# Mutational analysis of a nanobody designed against thioredoxin

The target was thioredoxin from Loigolactobacillus.

Target sequence: MAVNSKATNFFSLIQQEWVLVDFWAAWCTPCQKTTPILLACEKEIPAVHVVRVNVDEEPTIAEKCQVQGLPTLMIFHNGKPVRRVAGYQPKERVRAALADLNVF

Starting nanobody (VHH), numbered sequentially rather than by an antibody scheme: QVQLVESGGGVVQPGRSLRLSCAASGFISNSLYMGWYRQAPGKQRELVASIELIFGETNYADSVKGRFTISRDNSKNTMYLQMNSLKPEDTAVYYCATGSGPGPADYEYWGQGTQVTVSS

Here is the predicted structure of the unmutated complex.
Amino acid sequence: MAVNSKATNFFSLIQQEWVLVDFWAAWCTPCQKTTPILLACEKEIPAVHVVRVNVDEEPTIAEKCQVQGLPTLMIFHNGKPVRRVAGYQPKERVRAALADLNVF
Amino acid sequence: QVQLVESGGGVVQPGRSLRLSCAASGFISNSLYMGWYRQAPGKQRELVASIELIFGETNYADSVKGRFTISRDNSKNTMYLQMNSLKPEDTAVYYCATGSGPGPADYEYWGQGTQVTVSS
């Protein structure tokens, strides 16, 4: 289940075993395509949790994570960043990145 | 295109210090880790120190713990390696590198290297 993060809970949410962080904004048209892909991955891969960060509502999180463009996907393993993927990626590429990290 | 340029290498006596700098240019938006590797003649390239770019966590090879300190200046897009109490076994070409993950295969961009020679 995707979770919209705020500054107060982001750092605890990324402590789950595998977290896909979806950085997005309402003005970002390609972001609309990214969210369903990540939710599909979460449903298909039980170890995966999706966290969504609206960069306009949470600019401090976006700055801390050095998000410079949207969409941006970050993958965390037990609170450590292990992959950043800038720009839109089709589902196959997202699943390939997870497989490369041995998520499933 | 990311470019990494090392500087600060040289010849020094044992026990002295050097500070290496790595200036990064170009767009490094996918990078999550920066690090220093070294390669002595006839040896494999080895990790010396790394820093995780989001939260600032550092990692050091056992052979340099307590003597070397990695740091960076976000405003200048520059990474540093402060090398204190240098020993002859620290002699190597030092490379800065950046990558998308913590493992050596995840380091995608490499500098040309700077020579550090520690001899009496």
């Amino acid at each position: 289940m995707a979770v919209n993060s705020k500054a107060t809970n982001f750092f605890s949410l990324i402590q789950q075993e595998w977290v896909l962080v979806d950085f997005w904004a309402a003005w970002c048209t390609p972001c609309q395509k990214t969210t369903p892909i990540l939710l599909a991955c979460e449903k298909e891969i039980p170890a995966v949790h999706v966290v969504r960060v609206n960069v306009d509502e949470e600019p401090t999180i976006a700055e801390k994570c050095q998000v410079q463009g949207l969409p941006t996907l970050m993958i965390f393993h037990n609170g450590k960043p292990v992959r950043r993927v800038a720009g839109y990626q089709p589902k196959e590429r997202v699943r390939a990145a997870l497989a490369d990290l041995n998520v499933f | 295109q990311v470019q990494l340029v090392e500087s600060g290498g040289g010849v020094v006596q044992p026990g002295r210090s050097l500070r290496l700098s790595c200036a990064a240019s170009g767009f490094i938006s996918n990078s999550l880790y920066m690090g220093w590797y070294r390669q002595a003649p006839g040896k494999q390239r080895e990790l010396v120190a790394s820093i995780e770019l989001i939260f600032g966590e550092t990692n050091y090879a056992d052979s340099v713990k307590g003597r070397f300190t990695i740091s960076r200046d976000n405003s200048k897009n520059t990474m540093y390696l402060q090398m204190n109490s240098l020993k002859p076994e620290d002699t190597a070409v030092y490379y800065c590198a950046t990558g998308s993950g913590p493992g050596p295969a995840d380091y995608e961009y490499w500098g040309q290297g700077t020579q550090v020679t520690v001899s009496s």

All structures and binding effects described here were predicted by a model, and none is an experimental finding.

Trial 1. Leu32 in the binder's first complementarity-determining region (CDR1) was mutated to Val. The leucine lay against Pro81, Val82, Arg83 and Arg84, consecutive residues of a target strand. The predicted interface for Leu32 to Val was far worse than that of the starting design, which remained the incumbent. The variant could not be placed reliably on the target. Valine is shorter than leucine and branches closer to the backbone, so it may have failed to fill the space beside the strand.

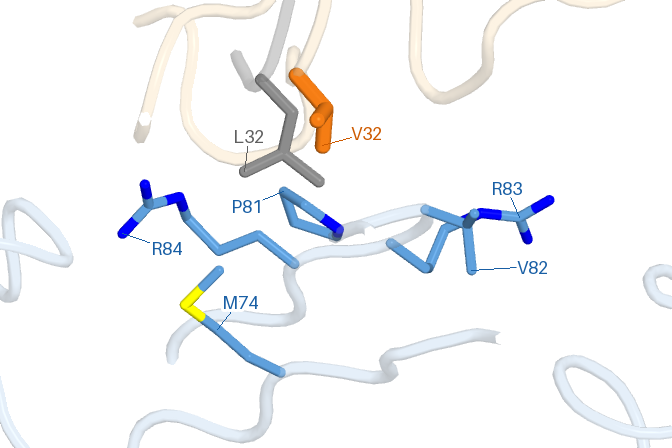
Binder Leu32 to Val, with the old side chain in gray, the new one in orange, and target Met74 and Pro81 through Arg84 in blue. Only one of the repeated predictions is pictured each time, with dashes for its possible hydrogen bonds; the text goes by what most predictions agree on, which may be fewer bonds.

Trial 2. Binder Pro102, which rested on target Val82 from CDR3, was mutated to Val. The variant was predicted to associate more readily than the incumbent and replaced it. Val102 kept the packing and added a backbone-to-backbone hydrogen bond with target Val82, while binder Ser100 formed another with target Arg84. Binder Ser29 and Leu32 lost their contacts with that arginine, and binder Phe55 lost its contact with target Phe76. Unlike proline, valine has a backbone NH and favors extended conformations, which probably helped CDR3 pair with the target strand.

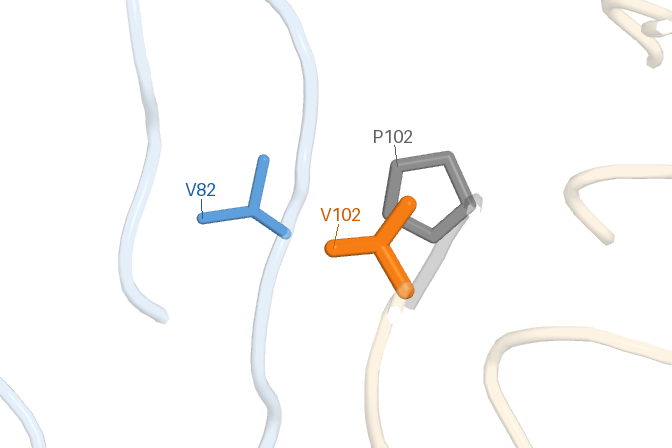
Binder Pro102 to Val, shown with target Val82.

Trial 3. Binder Ile54 in CDR2 was mutated to Gln. The isoleucine sat among target Lys64, Cys65, Gln66 and Pro81 and made a backbone hydrogen bond to Lys64. The takeaway for Ile54 to Gln was that predicted binding deteriorated sharply, and the incumbent stood. No dependable binding geometry emerged. A flexible, polar amide was presumably a poor substitute for a compact hydrocarbon between the target's helix and strand.

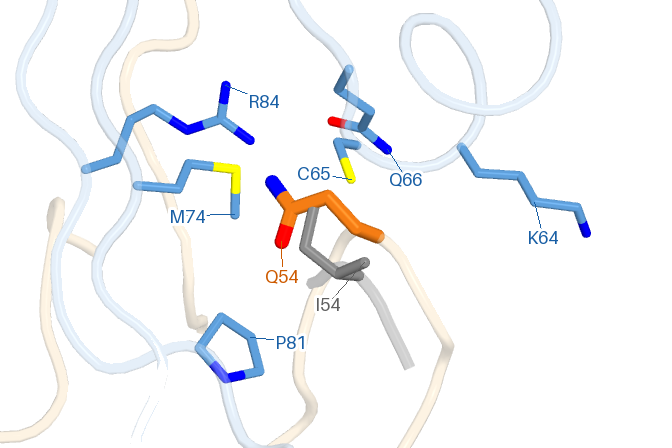
Binder Ile54 to Gln, shown with target Lys64, Cys65, Gln66, Met74, Pro81 and Arg84.

Trial 4. Binder Asp106 in CDR3, which lay against target Arg83 and formed a salt bridge with it, was mutated to Tyr. The modelled interface was better than that of the incumbent, and the mutation was carried forward. Tyr106 still packed against target Arg83 and made hydrogen bonds to both it and target Asp100. The ring's broad surface and the hydroxyl's longer reach apparently more than repaid the lost charge pair.

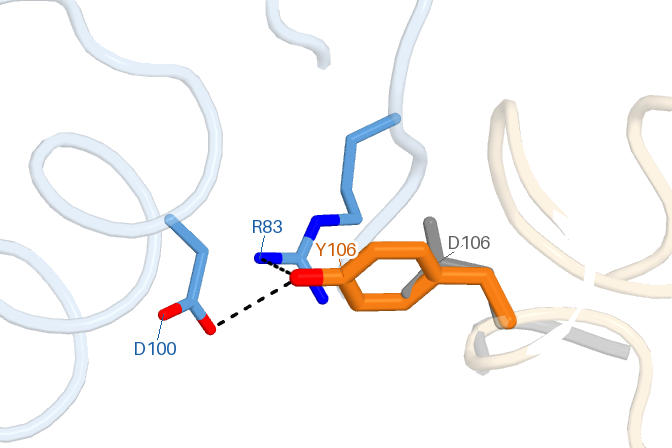
Binder Asp106 to Tyr, shown with target Arg83 and Asp100.

Trial 5. Binder Gly101 in CDR3, which only grazed target Val82 and Arg83, was mutated to Trp. The variant was expected to associate far less readily than the incumbent and was dropped. Its position on the target was uncertain. Gly101 lay between the two CDR3 residues that had formed backbone bonds with the strand, so a bulky indole may have obstructed that pairing, or the loop may have needed glycine's flexibility.

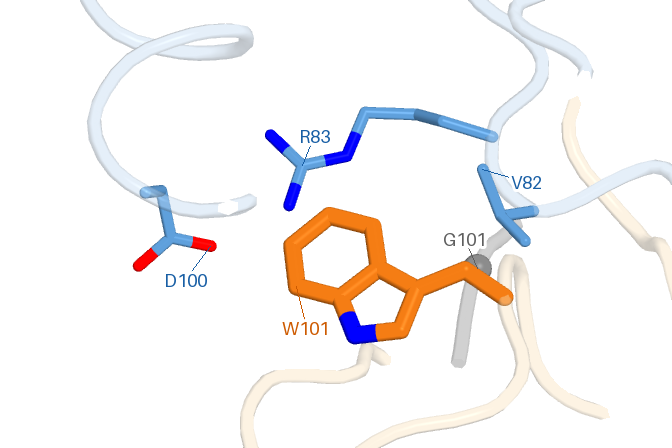
Binder Gly101 to Trp, shown with target Val82, Arg83 and Asp100.

Trial 6. Binder Ile54 was mutated to Trp. In this incumbent, the isoleucine contacted target Cys65, Gln66 and Pro81 and had a backbone hydrogen bond to target Lys64. The result was a steep deterioration in predicted binding, and Ile54 was retained. The model found no convincing arrangement of the complex. Together with the glutamine result, this suggested that the site was selective for shape as well as hydrophobicity, and that tryptophan was too large.

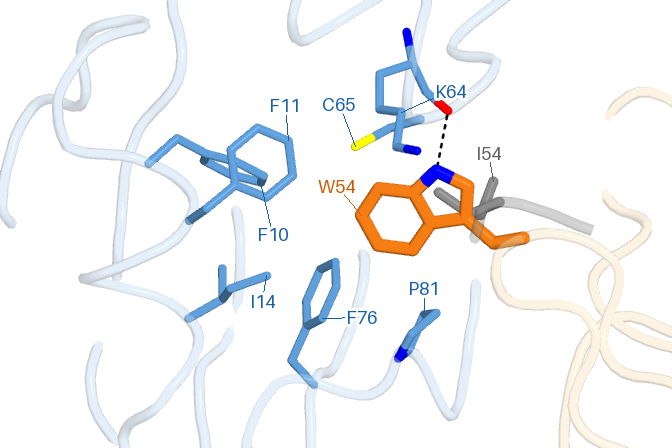
Binder Ile54 to Trp, shown with target Phe10, Phe11, Ile14, Lys64, Cys65, Phe76 and Pro81.

Trial 7. Binder Ala105, a CDR3 residue with no persistent target contact, was mutated to Ser. The predicted interface was about equal to that of the incumbent, which was kept. Serine did not engage the target consistently either, so the added hydroxyl probably had nothing there to gain or disturb.

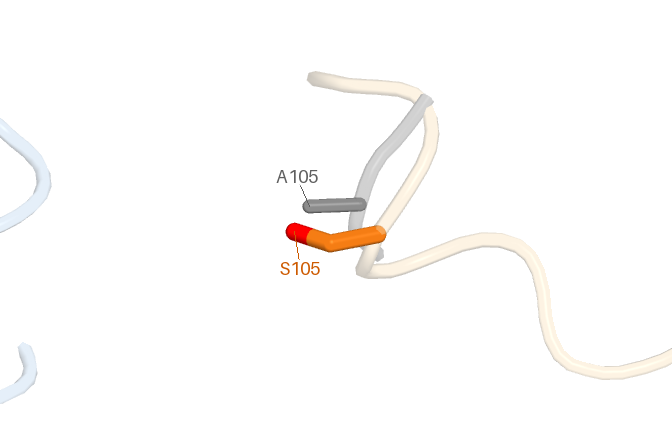
Binder Ala105 to Ser, with no target residue near enough to be drawn.

Trial 8. Binder Leu32, then in contact with target Pro81, Val82 and Arg83, was mutated to Gln. The variant was predicted to associate much less readily than the incumbent and was set aside. It yielded no trustworthy complex from which to read contacts. Glutamine is close to leucine in size but polar, whereas the valine tried earlier was nonpolar but short, so the position appeared to need both reach and hydrophobicity.

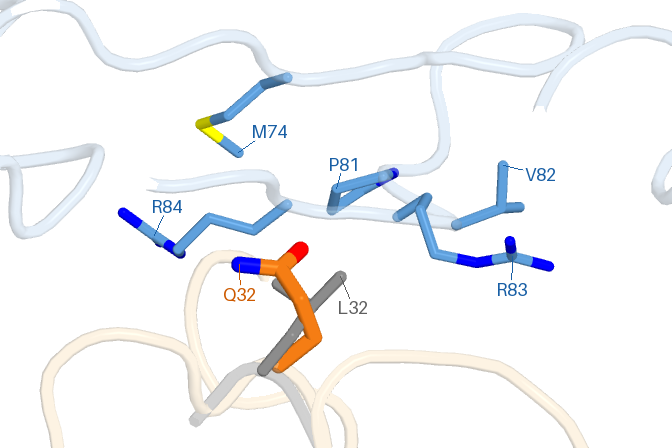
Binder Leu32 to Gln, shown with target Met74 and Pro81 through Arg84.

Trial 9. Binder Val102 was mutated back to Pro. The valine leaned on target Val82 and shared a backbone hydrogen bond with it. The finding for Val102 to Pro was that computed binding deteriorated, so valine stayed. Proline preserved the packing but lost the hydrogen bond, supporting the inference that valine's advantage came from its backbone.

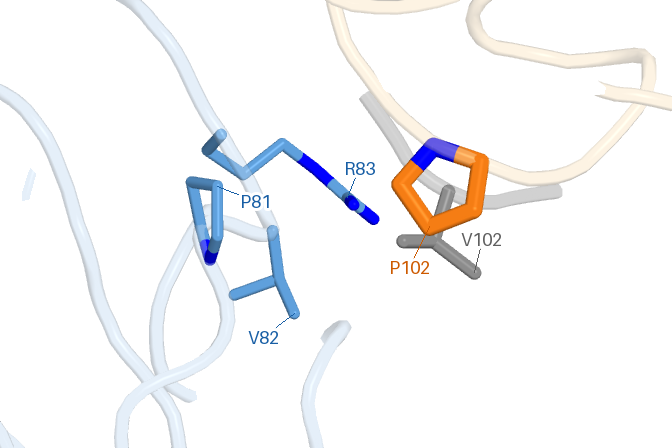
Binder Val102 to Pro, shown with target Pro81, Val82 and Arg83.

Trial 10. Binder Glu57 in CDR2, which lay alongside target Lys80, was mutated to Asp. The computed interface was roughly on a par with that of the incumbent, and the mutation was not adopted. The shorter aspartate only brushed the lysine, and binder Val102 lost its packing against target Val82. Close contact at position 57 thus seemed dispensable, at least while the negative charge remained.

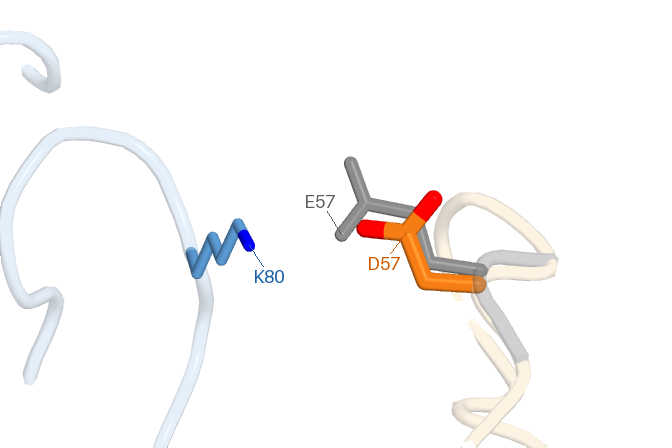
Binder Glu57 to Asp, shown with target Lys80.

Trial 11. Binder Leu53 in CDR2, which made a backbone hydrogen bond to Gln66 in a target loop, was mutated to Val. The variant was predicted to associate about as readily as the incumbent, which stayed in place. Val53 made the same bond. A contact through the main chain was plausibly indifferent to the exchange of one aliphatic side chain for another.

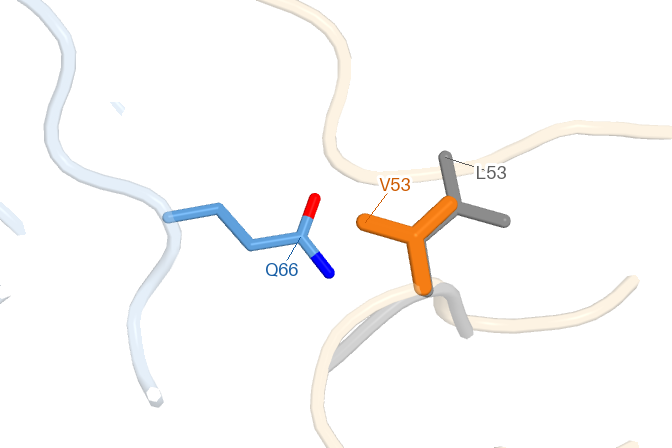
Binder Leu53 to Val, shown with target Gln66.

Trial 12. Binder Gly103 in CDR3, which had no lasting contact with the target, was mutated to Leu. The takeaway for Gly103 to Leu was that predicted binding improved greatly, and the variant became the incumbent. Leu103 settled against Asp100 and Leu101 on a target helix. Elsewhere, binder Ile54 regained packing with target Lys64, and binder Tyr106 lost its hydrogen bond to target Asp100. The gain most likely came from covering helix surface, including a nonpolar leucine, that glycine could not reach.

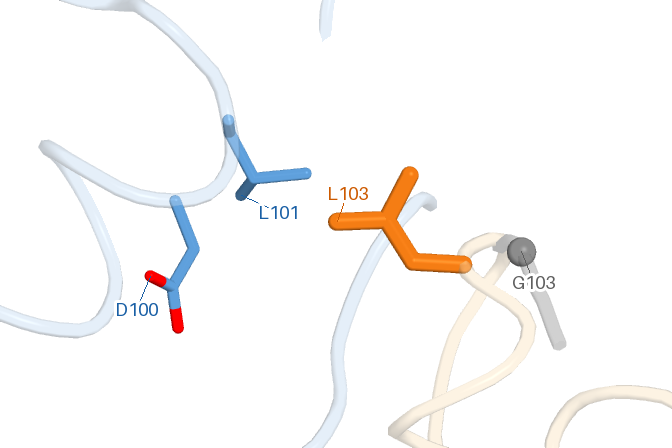
Binder Gly103 to Leu, shown with target Asp100 and Leu101.

Trial 13. Binder Ser31 in CDR1, which had a backbone hydrogen bond to target Arg84, was mutated to Leu. The modelled interface was about as good as that of the incumbent, and serine was kept. Leu31 preserved the backbone bond without adding packing, which probably explained the tolerance. A salt bridge also appeared between binder Glu108 and target Arg83, but brought no evident benefit.

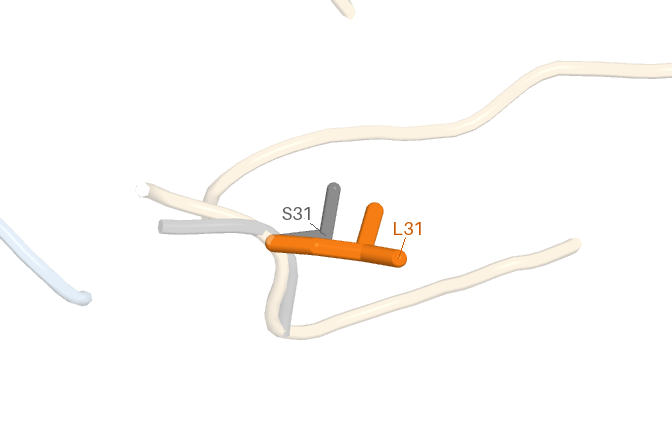
Binder Ser31 to Leu, with no target residue within drawing range.

Trial 14. Binder Glu52 in CDR2, which rested against target Pro81, was mutated to Arg. The variant was expected to associate far less readily than the incumbent and was discarded. No well-defined binding mode was found. The longer side chain may have crowded the site, or its positive charge may have been repelled by nearby target Lys80, but this single mutation could not separate size from charge.

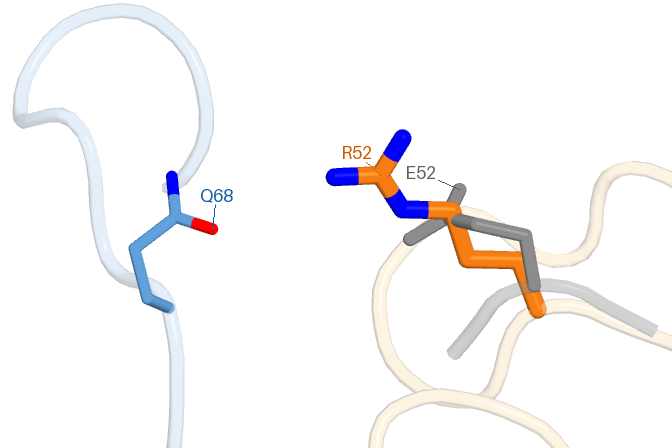
Binder Glu52 to Arg, with the old binder superimposed on the new pose and target Gln68 drawn.

Trial 15. Binder Phe55 in CDR2 was mutated to Tyr. Its ring was nestled among target Phe11, Ile14, Lys64 and Pro81. The result was that modelled binding deteriorated severely, and the incumbent was unchanged. The variant's placement was too uncertain to assign contacts. Tyrosine adds only a hydroxyl, which suggested that this largely nonpolar pocket lacked either room or a hydrogen-bonding partner for it.

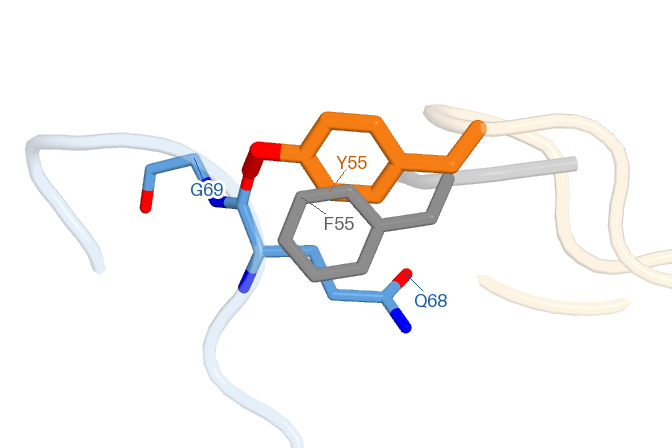
Binder Phe55 to Tyr, with the old binder superimposed on the new pose and target Gln68 and Gly69 drawn.

Trial 16. Binder Ile54 was mutated to Asp. The isoleucine touched target Lys64, Cys65, Gln66 and Pro81 and retained its backbone hydrogen bond to Lys64. The predicted interface was far worse than that of the incumbent, and the mutation was rejected. As with glutamine and tryptophan, no reliable complex was obtained. Burying a short, charged side chain would probably have sacrificed packing and carried a large cost for removing its surrounding water.

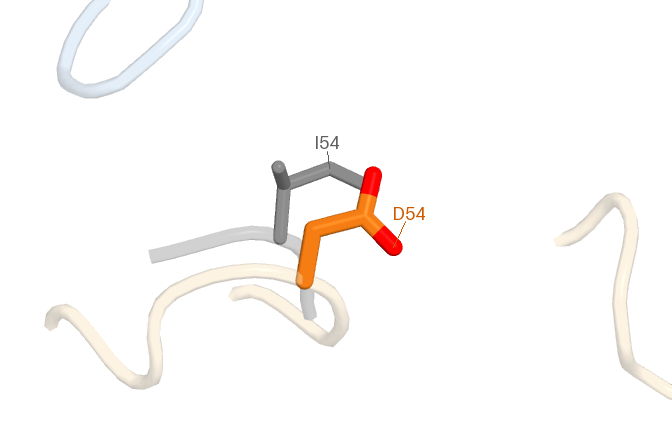
Binder Ile54 to Asp, with the old binder superimposed on the new pose and no target residue near enough to be drawn.

The best design was the incumbent established in trial 12, which carried Pro102 to Val, Gly103 to Leu and Asp106 to Tyr, all in CDR3. It was predicted to bind far better than the starting nanobody, and its interface was modelled with confidence.

Final sequence: QVQLVESGGGVVQPGRSLRLSCAASGFISNSLYMGWYRQAPGKQRELVASIELIFGETNYADSVKGRFTISRDNSKNTMYLQMNSLKPEDTAVYYCATGSGVLPAYYEYWGQGTQVTVSS

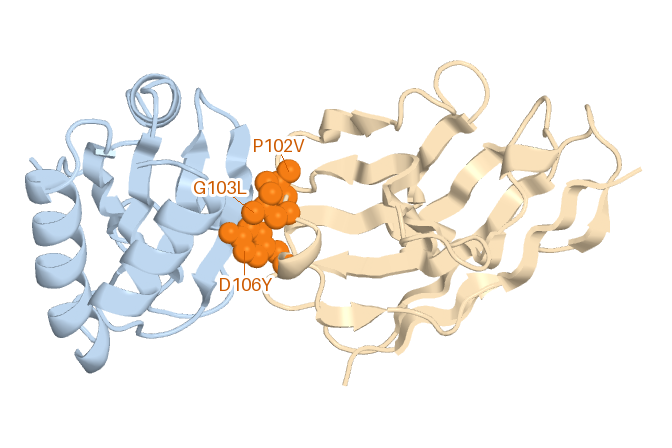
The whole final complex, with the target in pale blue, the binder in pale orange and the side chains that differ from the start as orange spheres.

Overall, the predictions favored a binder built around the target strand from Lys80 to Arg84. In CDR3, they favored backbone pairing of binder Ser100 and Val102 with target Arg84 and Val82, respectively. They also favored a nonpolar leucine at binder position 103 to cover target Asp100 and Leu101, and tyrosine over aspartate at 106 against target Arg83. In the other loops, three hydrophobic binder residues appeared to carry the interface: Leu32 along the strand, compact Ile54 between helix and strand, and the unsubstituted ring of Phe55 against target Phe11 and Ile14.

The predictions disfavored a shorter or polar side chain at binder position 32, a polar, charged or very large one at 54, and an added hydroxyl at 55. They likewise disfavored arginine in place of Glu52, tryptophan in place of Gly101, and proline at 102. Binder positions 31, 53, 57 and 105 each tolerated the one substitution tried. The favored design therefore left the hydrophobic contacts of CDR1 and CDR2 in place while CDR3 added backbone hydrogen bonds and packing.